# Tuning a minibinder against a cyclic nucleotide-binding domain protein

The target is a cyclic nucleotide-binding domain-containing protein from unclassified Betaproteobacteria, and the sequence used here may be just one domain of it. The binding site is mostly helical, with strands and loops alongside, and mixes hydrophobic residues with charged ones.

Target sequence: MLAALAKGLGPTNSARYEKGKTIMTEGQAGAMMYVVLEGRVAVSIQGKVVERVGPGGVLGEMALIDQSPRAATALAETDSVLLTLNRGVFLQLVKTQPEFGVALLAATAERVRFMASR

Starting binder, 78 residues: SNPVIEAYMEKFDRGKEEVYRELDEYERELEEEEEEDEEDEEEVEEIERQLALVERLRRNTKIWDRLFKKARAEVLNQ

The predicted pose of the binder on its target:
Amino acid sequence: MLAALAKGLGPTNSARYEKGKTIMTEGQAGAMMYVVLEGRVAVSIQGKVVERVGPGGVLGEMALIDQSPRAATALAETDSVLLTLNRGVFLQLVKTQPEFGVALLAATAERVRFMASR
Amino acid sequence: SNPVIEAYMEKFDRGKEEVYRELDEYERELEEEEEEDEEDEEEVEEIERQLALVERLRRNTKIWDRLFKKARAEVLNQ
């Protein structure tokens, strides 16, 4: 759902990460949120993989809100394409794509259910 | 009023309440586990990290709600 909406933004907001490339590093500052469009991203905390995120998944969203250091390291486990959003682009999506907010909340609820099922 | 926008606002509010409901339930489960395993220091530390994550997700959901509502109000006033 998020991936389908994100494709309408065009290539200027997406980036390729070859297998093995780091997207964000635990403890570093960052201002971008990411949506996985293609591939799979491994998310790790203190060297332990805690989540694998495929197409439609969201990374780094908390940095748009509280500007805290990255809580996890994200690494492309396969060749991947990610949508990259700064705060301005995110707010434009919320304004012009009303289904984006609905999709973000649905993905958040699913993430919480996954956390609870472990 | 615009019925398409109203429909999306209603779906958004239901999604928000679902997130809060899932967070509240998970928090309750974590608090029960903490009481049951309170002498296991490693388990308590992991539970406290999860409770902190629950609080961050709750706070961020409130901010998403405010930003979404503000953006839709700006569209409606044009």

The binder meets this site with two helices. On its first, Phe12, Val19, Leu23 and Tyr26 lie along the target helix that runs through Leu105 and Val112, while Glu18 and Glu22 pair with target Arg113. On its second, Trp64 rests against target Ile65, Phe90 and Leu104.

Each mutant below carries substitutions in the binder and is compared with the current lead, the best design up to that point. All structures and outcomes are model predictions, and none has been tested at the bench.

1. Looking at E25G/R49I, the predicted binding verdict is favorable. Binder position 25, on the first helix, has no lasting contact with the target before or after. On the second helix, Arg49 has none either, whereas Ile49 grazes target Val50. A hydrophobic side chain may suit that strand better, though so light a touch explains little and either substitution could be responsible. Both are carried forward.

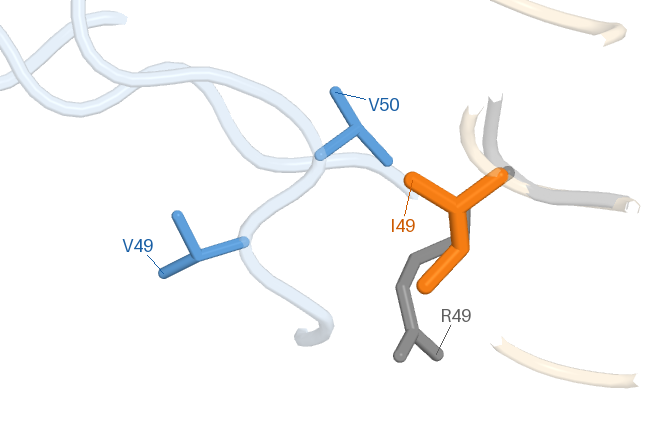
R49I beside target Val49 and Val50, with the old binder laid onto the new pose, the old side chain in gray, the new one in orange and target residues in blue. These views use one predicted model apiece and draw its polar contacts as dashes; only those that persist from model to model count as bonds in the text.

2. By the model's reckoning, the E22I/I49L mutant is a far weaker binder than the current lead. Binder Glu22 lies against target Val112 and forms a salt bridge with Arg113, which isoleucine cannot do. That seems a bigger loss than altering the light contact at binder position 49, but the mutant cannot be placed reliably on the target, so the cause is uncertain.

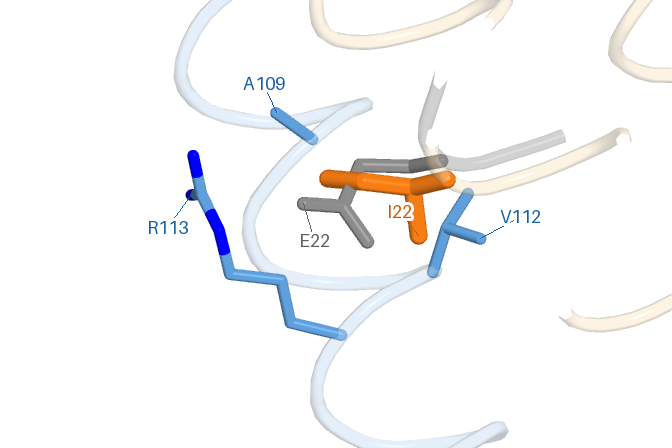
E22I with target Ala109, Val112 and Arg113.

3. If T61S were made, binding would probably be severely compromised. Thr61, on the binder's second helix, only brushes target Leu105. Serine keeps the hydroxyl and drops a methyl group, yet the model no longer finds a convincing complex. The contacts do not explain so large an effect, and threonine stays.

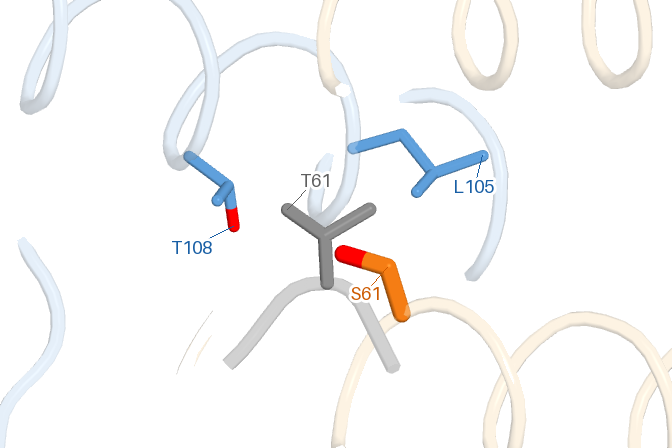
T61S near target Leu105 and Thr108.

4. Predicted affinity after E18R/Y26E stands far below that of the current lead. Binder Glu18 forms a salt bridge with target Arg113, and Arg18 replaces that attraction with two neighboring positive charges. Binder Glu26 still meets target Met115 and Ala116, but offers these nonpolar residues a charged side chain in place of a ring. Either mismatch could contribute.

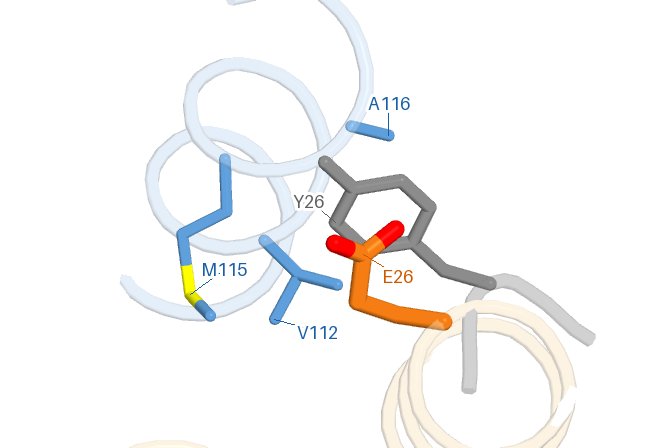
Y26E with target Val112, Met115 and Ala116.

5. Compared with the current lead, F12W/E22I produces much looser binding in the model. Binder Phe12 sits against target Gly101 and Leu105, where tryptophan may be too bulky, although there is no dependable pose to check. This is also another steep drop involving E22I, which points toward the salt bridge with target Arg113 without isolating it.

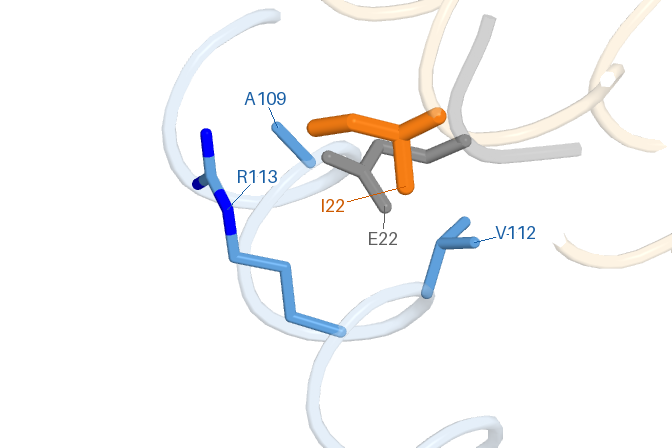
E22I facing target Ala109, Val112 and Arg113.

6. For L67V/V75T, the computed verdict is neutral. Binder Leu67 nestles among target Leu64, Ile65, Phe90 and Leu91, while the shorter valine just reaches Leu91 and Val94. Binder Thr75 likewise keeps only a trace of valine's contact with target Lys95. Close packing at these positions appears dispensable here, but trimming it brings no gain, so the lead is unchanged.

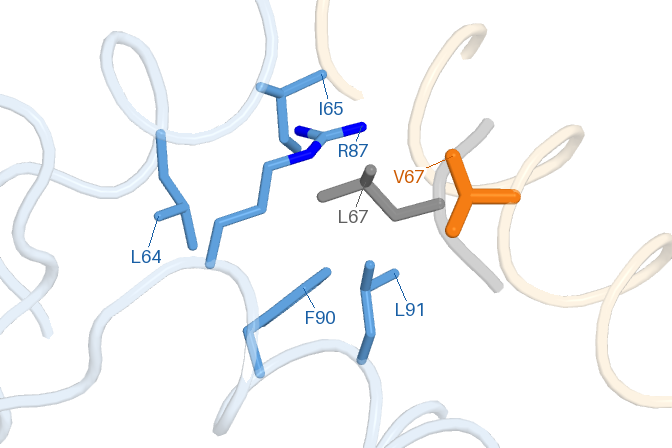
L67V among target Leu64, Ile65, Arg87, Phe90 and Leu91.

7. The model rates the F68D mutant a stronger binder than the current lead. Local contacts do not account for this, since binder Phe68 covers target Val94 and Gly101 and aspartate hardly reaches Val94. The gains appear further along the second helix. Binder Arg56 adds a salt bridge to target Asp66 and a hydrogen bond to the backbone of Pro69, and binder Asn60 bonds to the backbone of target Met62. Removing the ring may let the helix settle differently. F68D is kept.

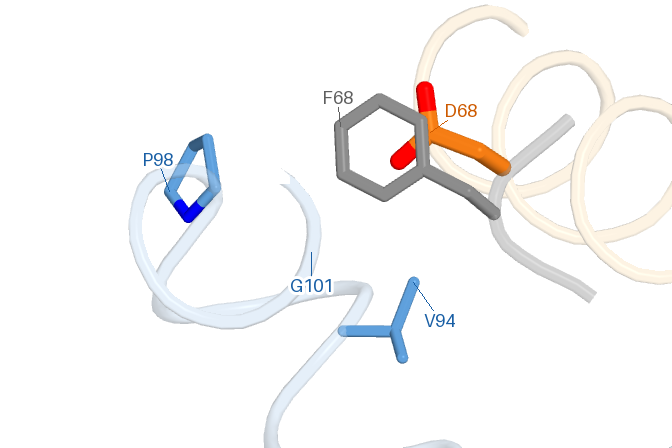
F68D with target Val94, Pro98 and Gly101.

8. With E18D/E46D/I63N, binding is expected to suffer badly. Binder Asp18 keeps the salt bridge to target Arg113 but loses contact with Ala109, and binder Asp46 gains a bridge to target Lys48. Meanwhile, binder Ile63, which leans on target Ile65 and Asp66, becomes a polar asparagine that scarcely meets them. Binder Arg56 and Asn60 also give up hydrogen bonds. These losses plausibly outweigh the new charge pair.

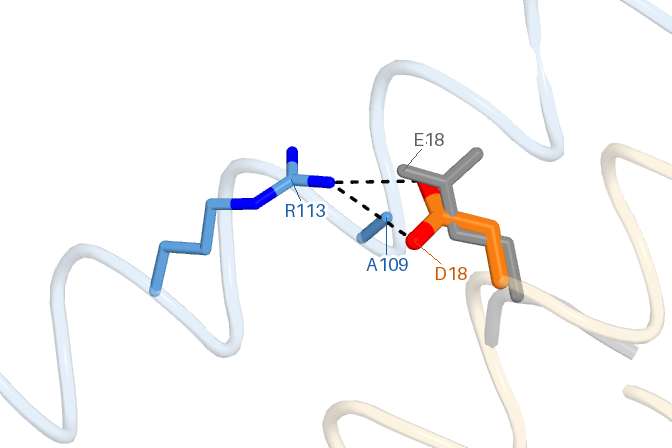
E18D beside target Ala109 and Arg113.

9. Computed affinity after N60V falls far below that of the current lead. Binder Asn60 sits against target Met62 and Ile65, hydrogen bonding to the Met62 backbone and to Asp66. A valine side chain can make neither bond, and no trustworthy pose emerges. With its present neighbors, this part of the helix may depend on those bonds for positioning.

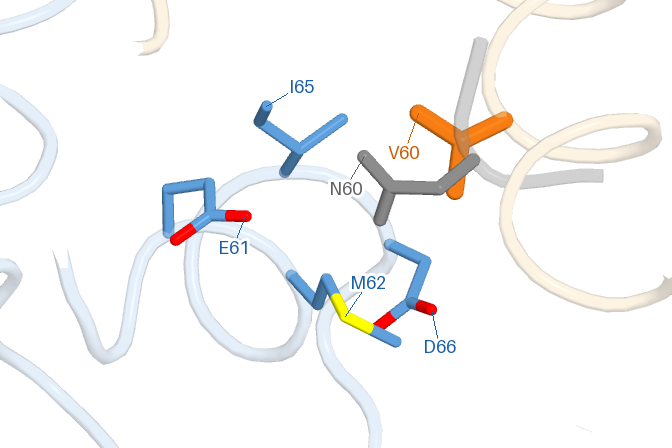
N60V laid onto the earlier design's pose, with target Glu61, Met62, Ile65 and Asp66.

10. E29A/R56V/R72F produces much looser predicted binding than the current lead. Binder Glu29 only skims target Ala116, but both arginines are well connected. Binder Arg56 holds target Asp66 and the Pro69 backbone, and binder Arg72 hydrogen bonds to the backbone of target Val94 and Lys95. Hydrophobic side chains cannot reproduce these polar links, though without a reliable complex the blame cannot be divided.

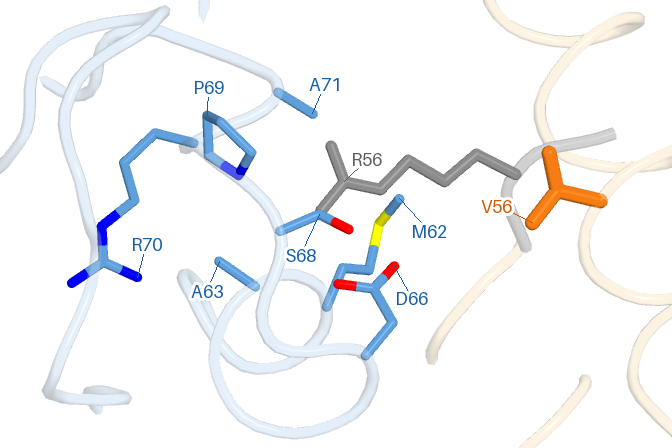
R56V laid onto the earlier design's pose, with target residues including Met62, Asp66, Pro69 and Ala71.

11. Looking at R72N, the modelled verdict is unfavorable. Besides its hydrogen bonds, binder Arg72 lays its long side chain against target Lys95 and Pro98. Asparagine makes no lasting contact at all, which suggests that it is too short to span the gap. Binder Lys11 also loses touch with target Val102.

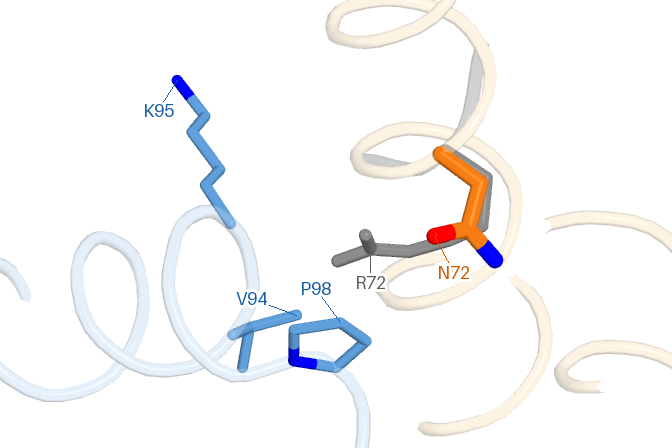
R72N near target Val94, Lys95 and Pro98.

12. By the model's reckoning, D68Y/R72M binds more strongly than the current lead. Binder Tyr68 spreads over target Val94, Pro98 and Gly101 and hydrogen bonds to the Pro98 backbone, an option the original phenylalanine lacks. Binder Met72 gives up arginine's hydrogen bonds but is long enough to reach target Val94 and Pro98. Binder Phe12 also picks up target Val102, and binder Trp64 bonds to the backbone of target Gly101. The new pair seems to suit this largely nonpolar patch, and both substitutions are carried forward.

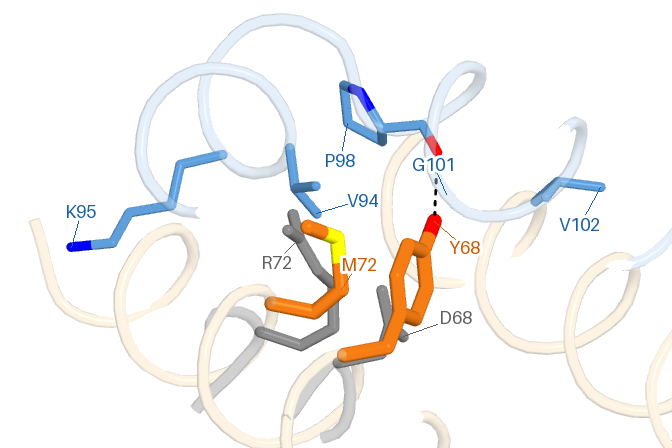
D68Y and R72M with target Val94, Lys95, Pro98, Gly101 and Val102.

13. If L23Y/M72L were made, binding would probably be about the same. Binder Tyr23 keeps leucine's contact with target Val112 and adds Thr108, while binder Leu72 keeps target Pro98 but lets go of Val94. The gain and loss may cancel, or both may be minor. Neither substitution is adopted.

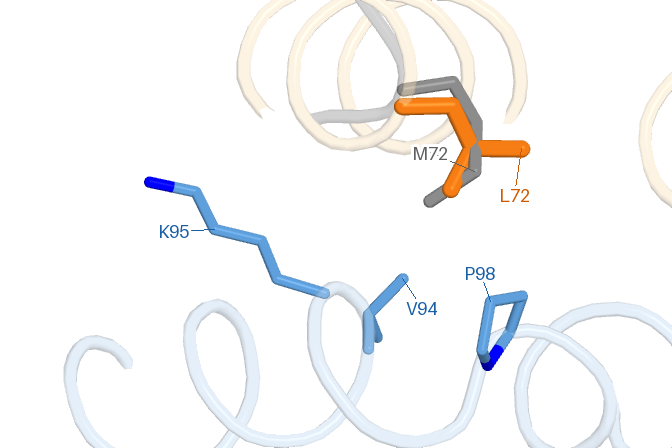
M72L beside target Val94, Lys95 and Pro98.

14. Predicted affinity after L23V/L57I stands level with that of the current lead. Binder Val23 still meets target Val112, so this position seems tolerant of side-chain size. Binder Ile57 trades leucine's firm contact with target Met62 for glancing ones with Met62, Thr108, Val112 and Met115. The lead keeps both leucines.

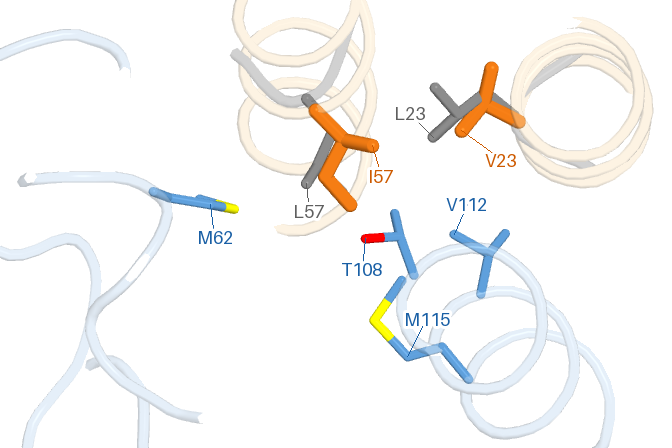
L23V and L57I with target Met62, Thr108, Val112 and Met115.

15. Set against the current lead, E45K/N60V/W64F produces tighter computed binding. Binder position 45 makes no sustained target contact with either charge. Binder Val60 loses asparagine's hydrogen bonds but still fits against target Met62, Ile65 and Asp66. Binder Phe64 occupies the same hydrophobic pocket as tryptophan, lined by target Ile65, Phe90, Val94, Gly101, Leu104 and Leu105, without the bond to Gly101. N60V alone is very damaging in mutant 9, so context evidently matters. Perhaps the smaller ring, or the intervening changes at binder positions 68 and 72, lets valine sit comfortably. All three substitutions are kept.

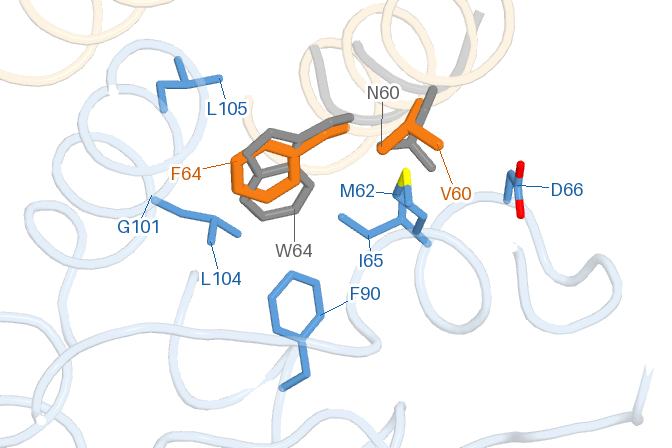
N60V and W64F with target Met62, Ile65, Asp66, Phe90, Gly101, Leu104 and Leu105.

16. For E18Q/L67G, the predicted verdict is strongly unfavorable. Neutral Gln18 in the binder cannot form the salt bridge with target Arg113. Binder Gly67 has no side chain to rest on target Leu91, and glycine also tends to destabilize helices. The whole binder shifts, gaining contacts with target Val50 and Glu51 but losing its bridge to Lys48. Since valine is tolerated at position 67 in mutant 6, a loosened helix is a plausible contributor.

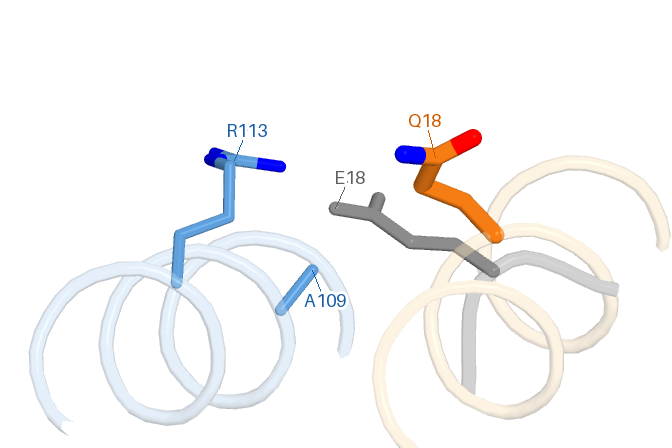
E18Q with target Ala109 and Arg113.

17. The model makes F12Q/E18D/R56S a far weaker binder than the current lead. Binder Gln12 retains target Leu105 but loses the ring's contacts with Gly101 and Val102. Binder Asp18 still pairs with target Arg113, though it no longer reaches Ala109. The short binder Ser56 abandons target Asp66, Pro69 and Ala71, and binder Arg59 loses its own bridge to that aspartate. Weakening both helices' grip at once may explain the size of the drop.

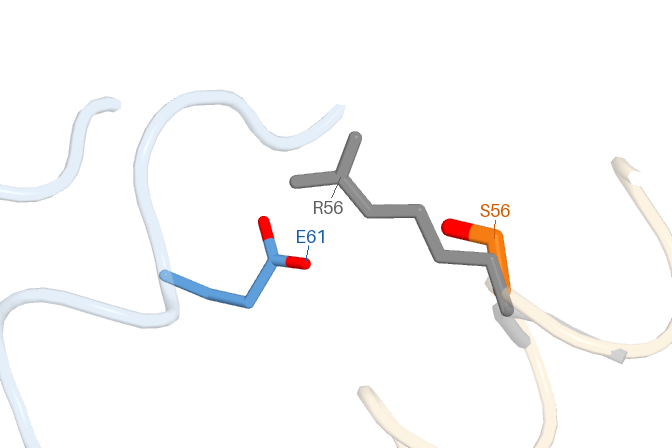
R56S near target Glu61, with the old binder laid onto the new pose.

18. If R56H/E74D were made, binding would be expected to weaken. Binder Asp74 preserves glutamate's salt bridge with target Lys95, which makes position 56 the likelier cause. Histidine is shorter than arginine and mostly uncharged, and it hydrogen bonds to target Glu61 instead of engaging Asp66 and the Pro69 loop. The bridge from binder Glu46 to target Lys48 disappears too.

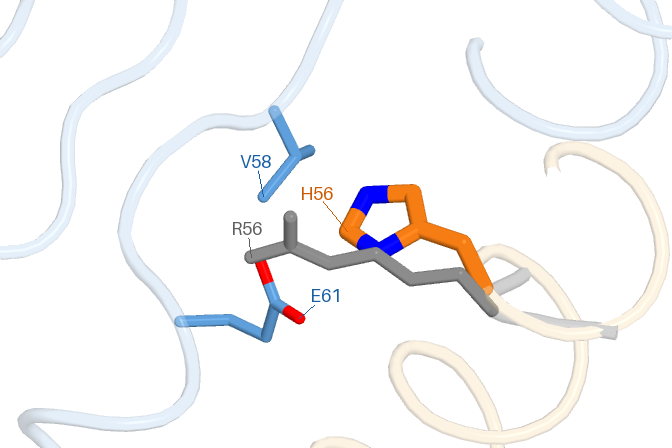
R56H near target Val58 and Glu61, with the old binder laid onto the new pose.

19. Modelled affinity after E18Q/V19L/I49M is level with that of the current lead. Binder Leu19 keeps target Thr108 and Ala109 but loses Leu105, and binder Met49 covers target Ile45 and Gln46 just as isoleucine now does. Binder Gln18 again forfeits its bridge to target Arg113, here at no net cost. Unless the other substitutions compensate, that bridge is dispensable, which casts more suspicion on L67G in mutant 16. The lead stays as it is.

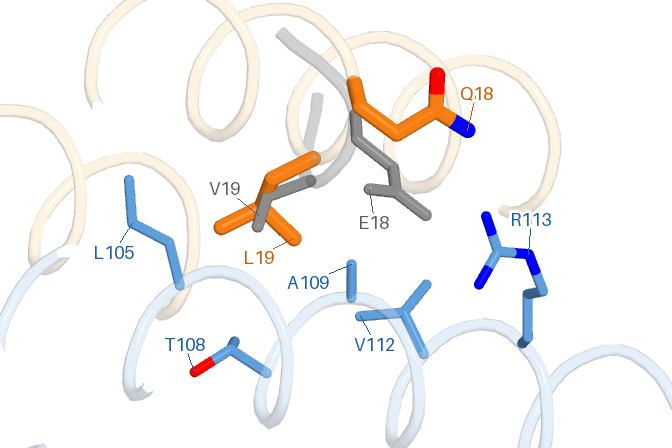
E18Q and V19L with target Leu105, Thr108, Ala109, Val112 and Arg113.

The best design overall is mutant 15, which differs from the start by E25G/E45K/R49I/N60V/W64F/F68Y/R72M. It is predicted to bind far better than the starting binder, with a confidently modelled interface.

Final binder: SNPVIEAYMEKFDRGKEEVYRELDGYERELEEEEEEDEEDEEEVKEIEIQLALVERLRRVTKIFDRLYKKAMAEVLNQ

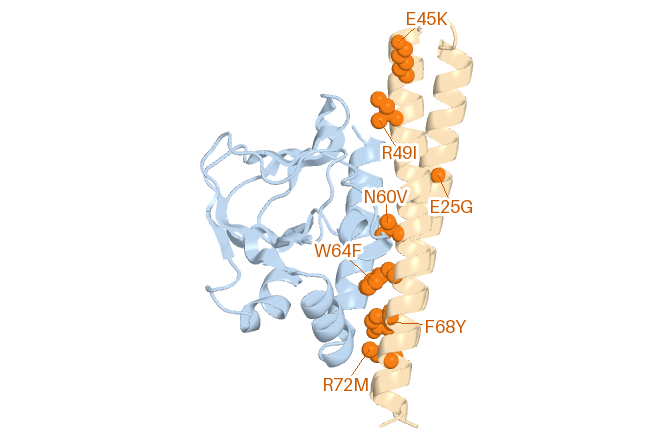
The final complex, with the target in pale blue, the binder in pale orange and side chains that differ from the start as orange spheres.

So what does this target want from a binder? The predictions favor a hydrophobic center with well-placed charges around it. On the binder's second helix, that means an aromatic ring at position 64 in the pocket by target Phe90 and Leu104, and Tyr68 together with a long side chain at 72 near target Pro98. Binder position 56 favors arginine, which reaches both target Asp66 and the Pro69 backbone. On the first helix, the favored designs keep binder Phe12, Val19 and Tyr26 against the target's nonpolar helix face, and Glu22 beside target Arg113. Binder positions 23 and 57 have room for other hydrophobic side chains.

The predictions argue against serine at binder position 61 and asparagine at 72. Less directly, because these come with other substitutions, they discourage a positive charge at 18, isoleucine at 22, a shorter side chain at 56 and glycine at 67. Valine at 60 is favored only in a design that also has Phe64, Tyr68 and Met72, so it is best judged together with those neighbors.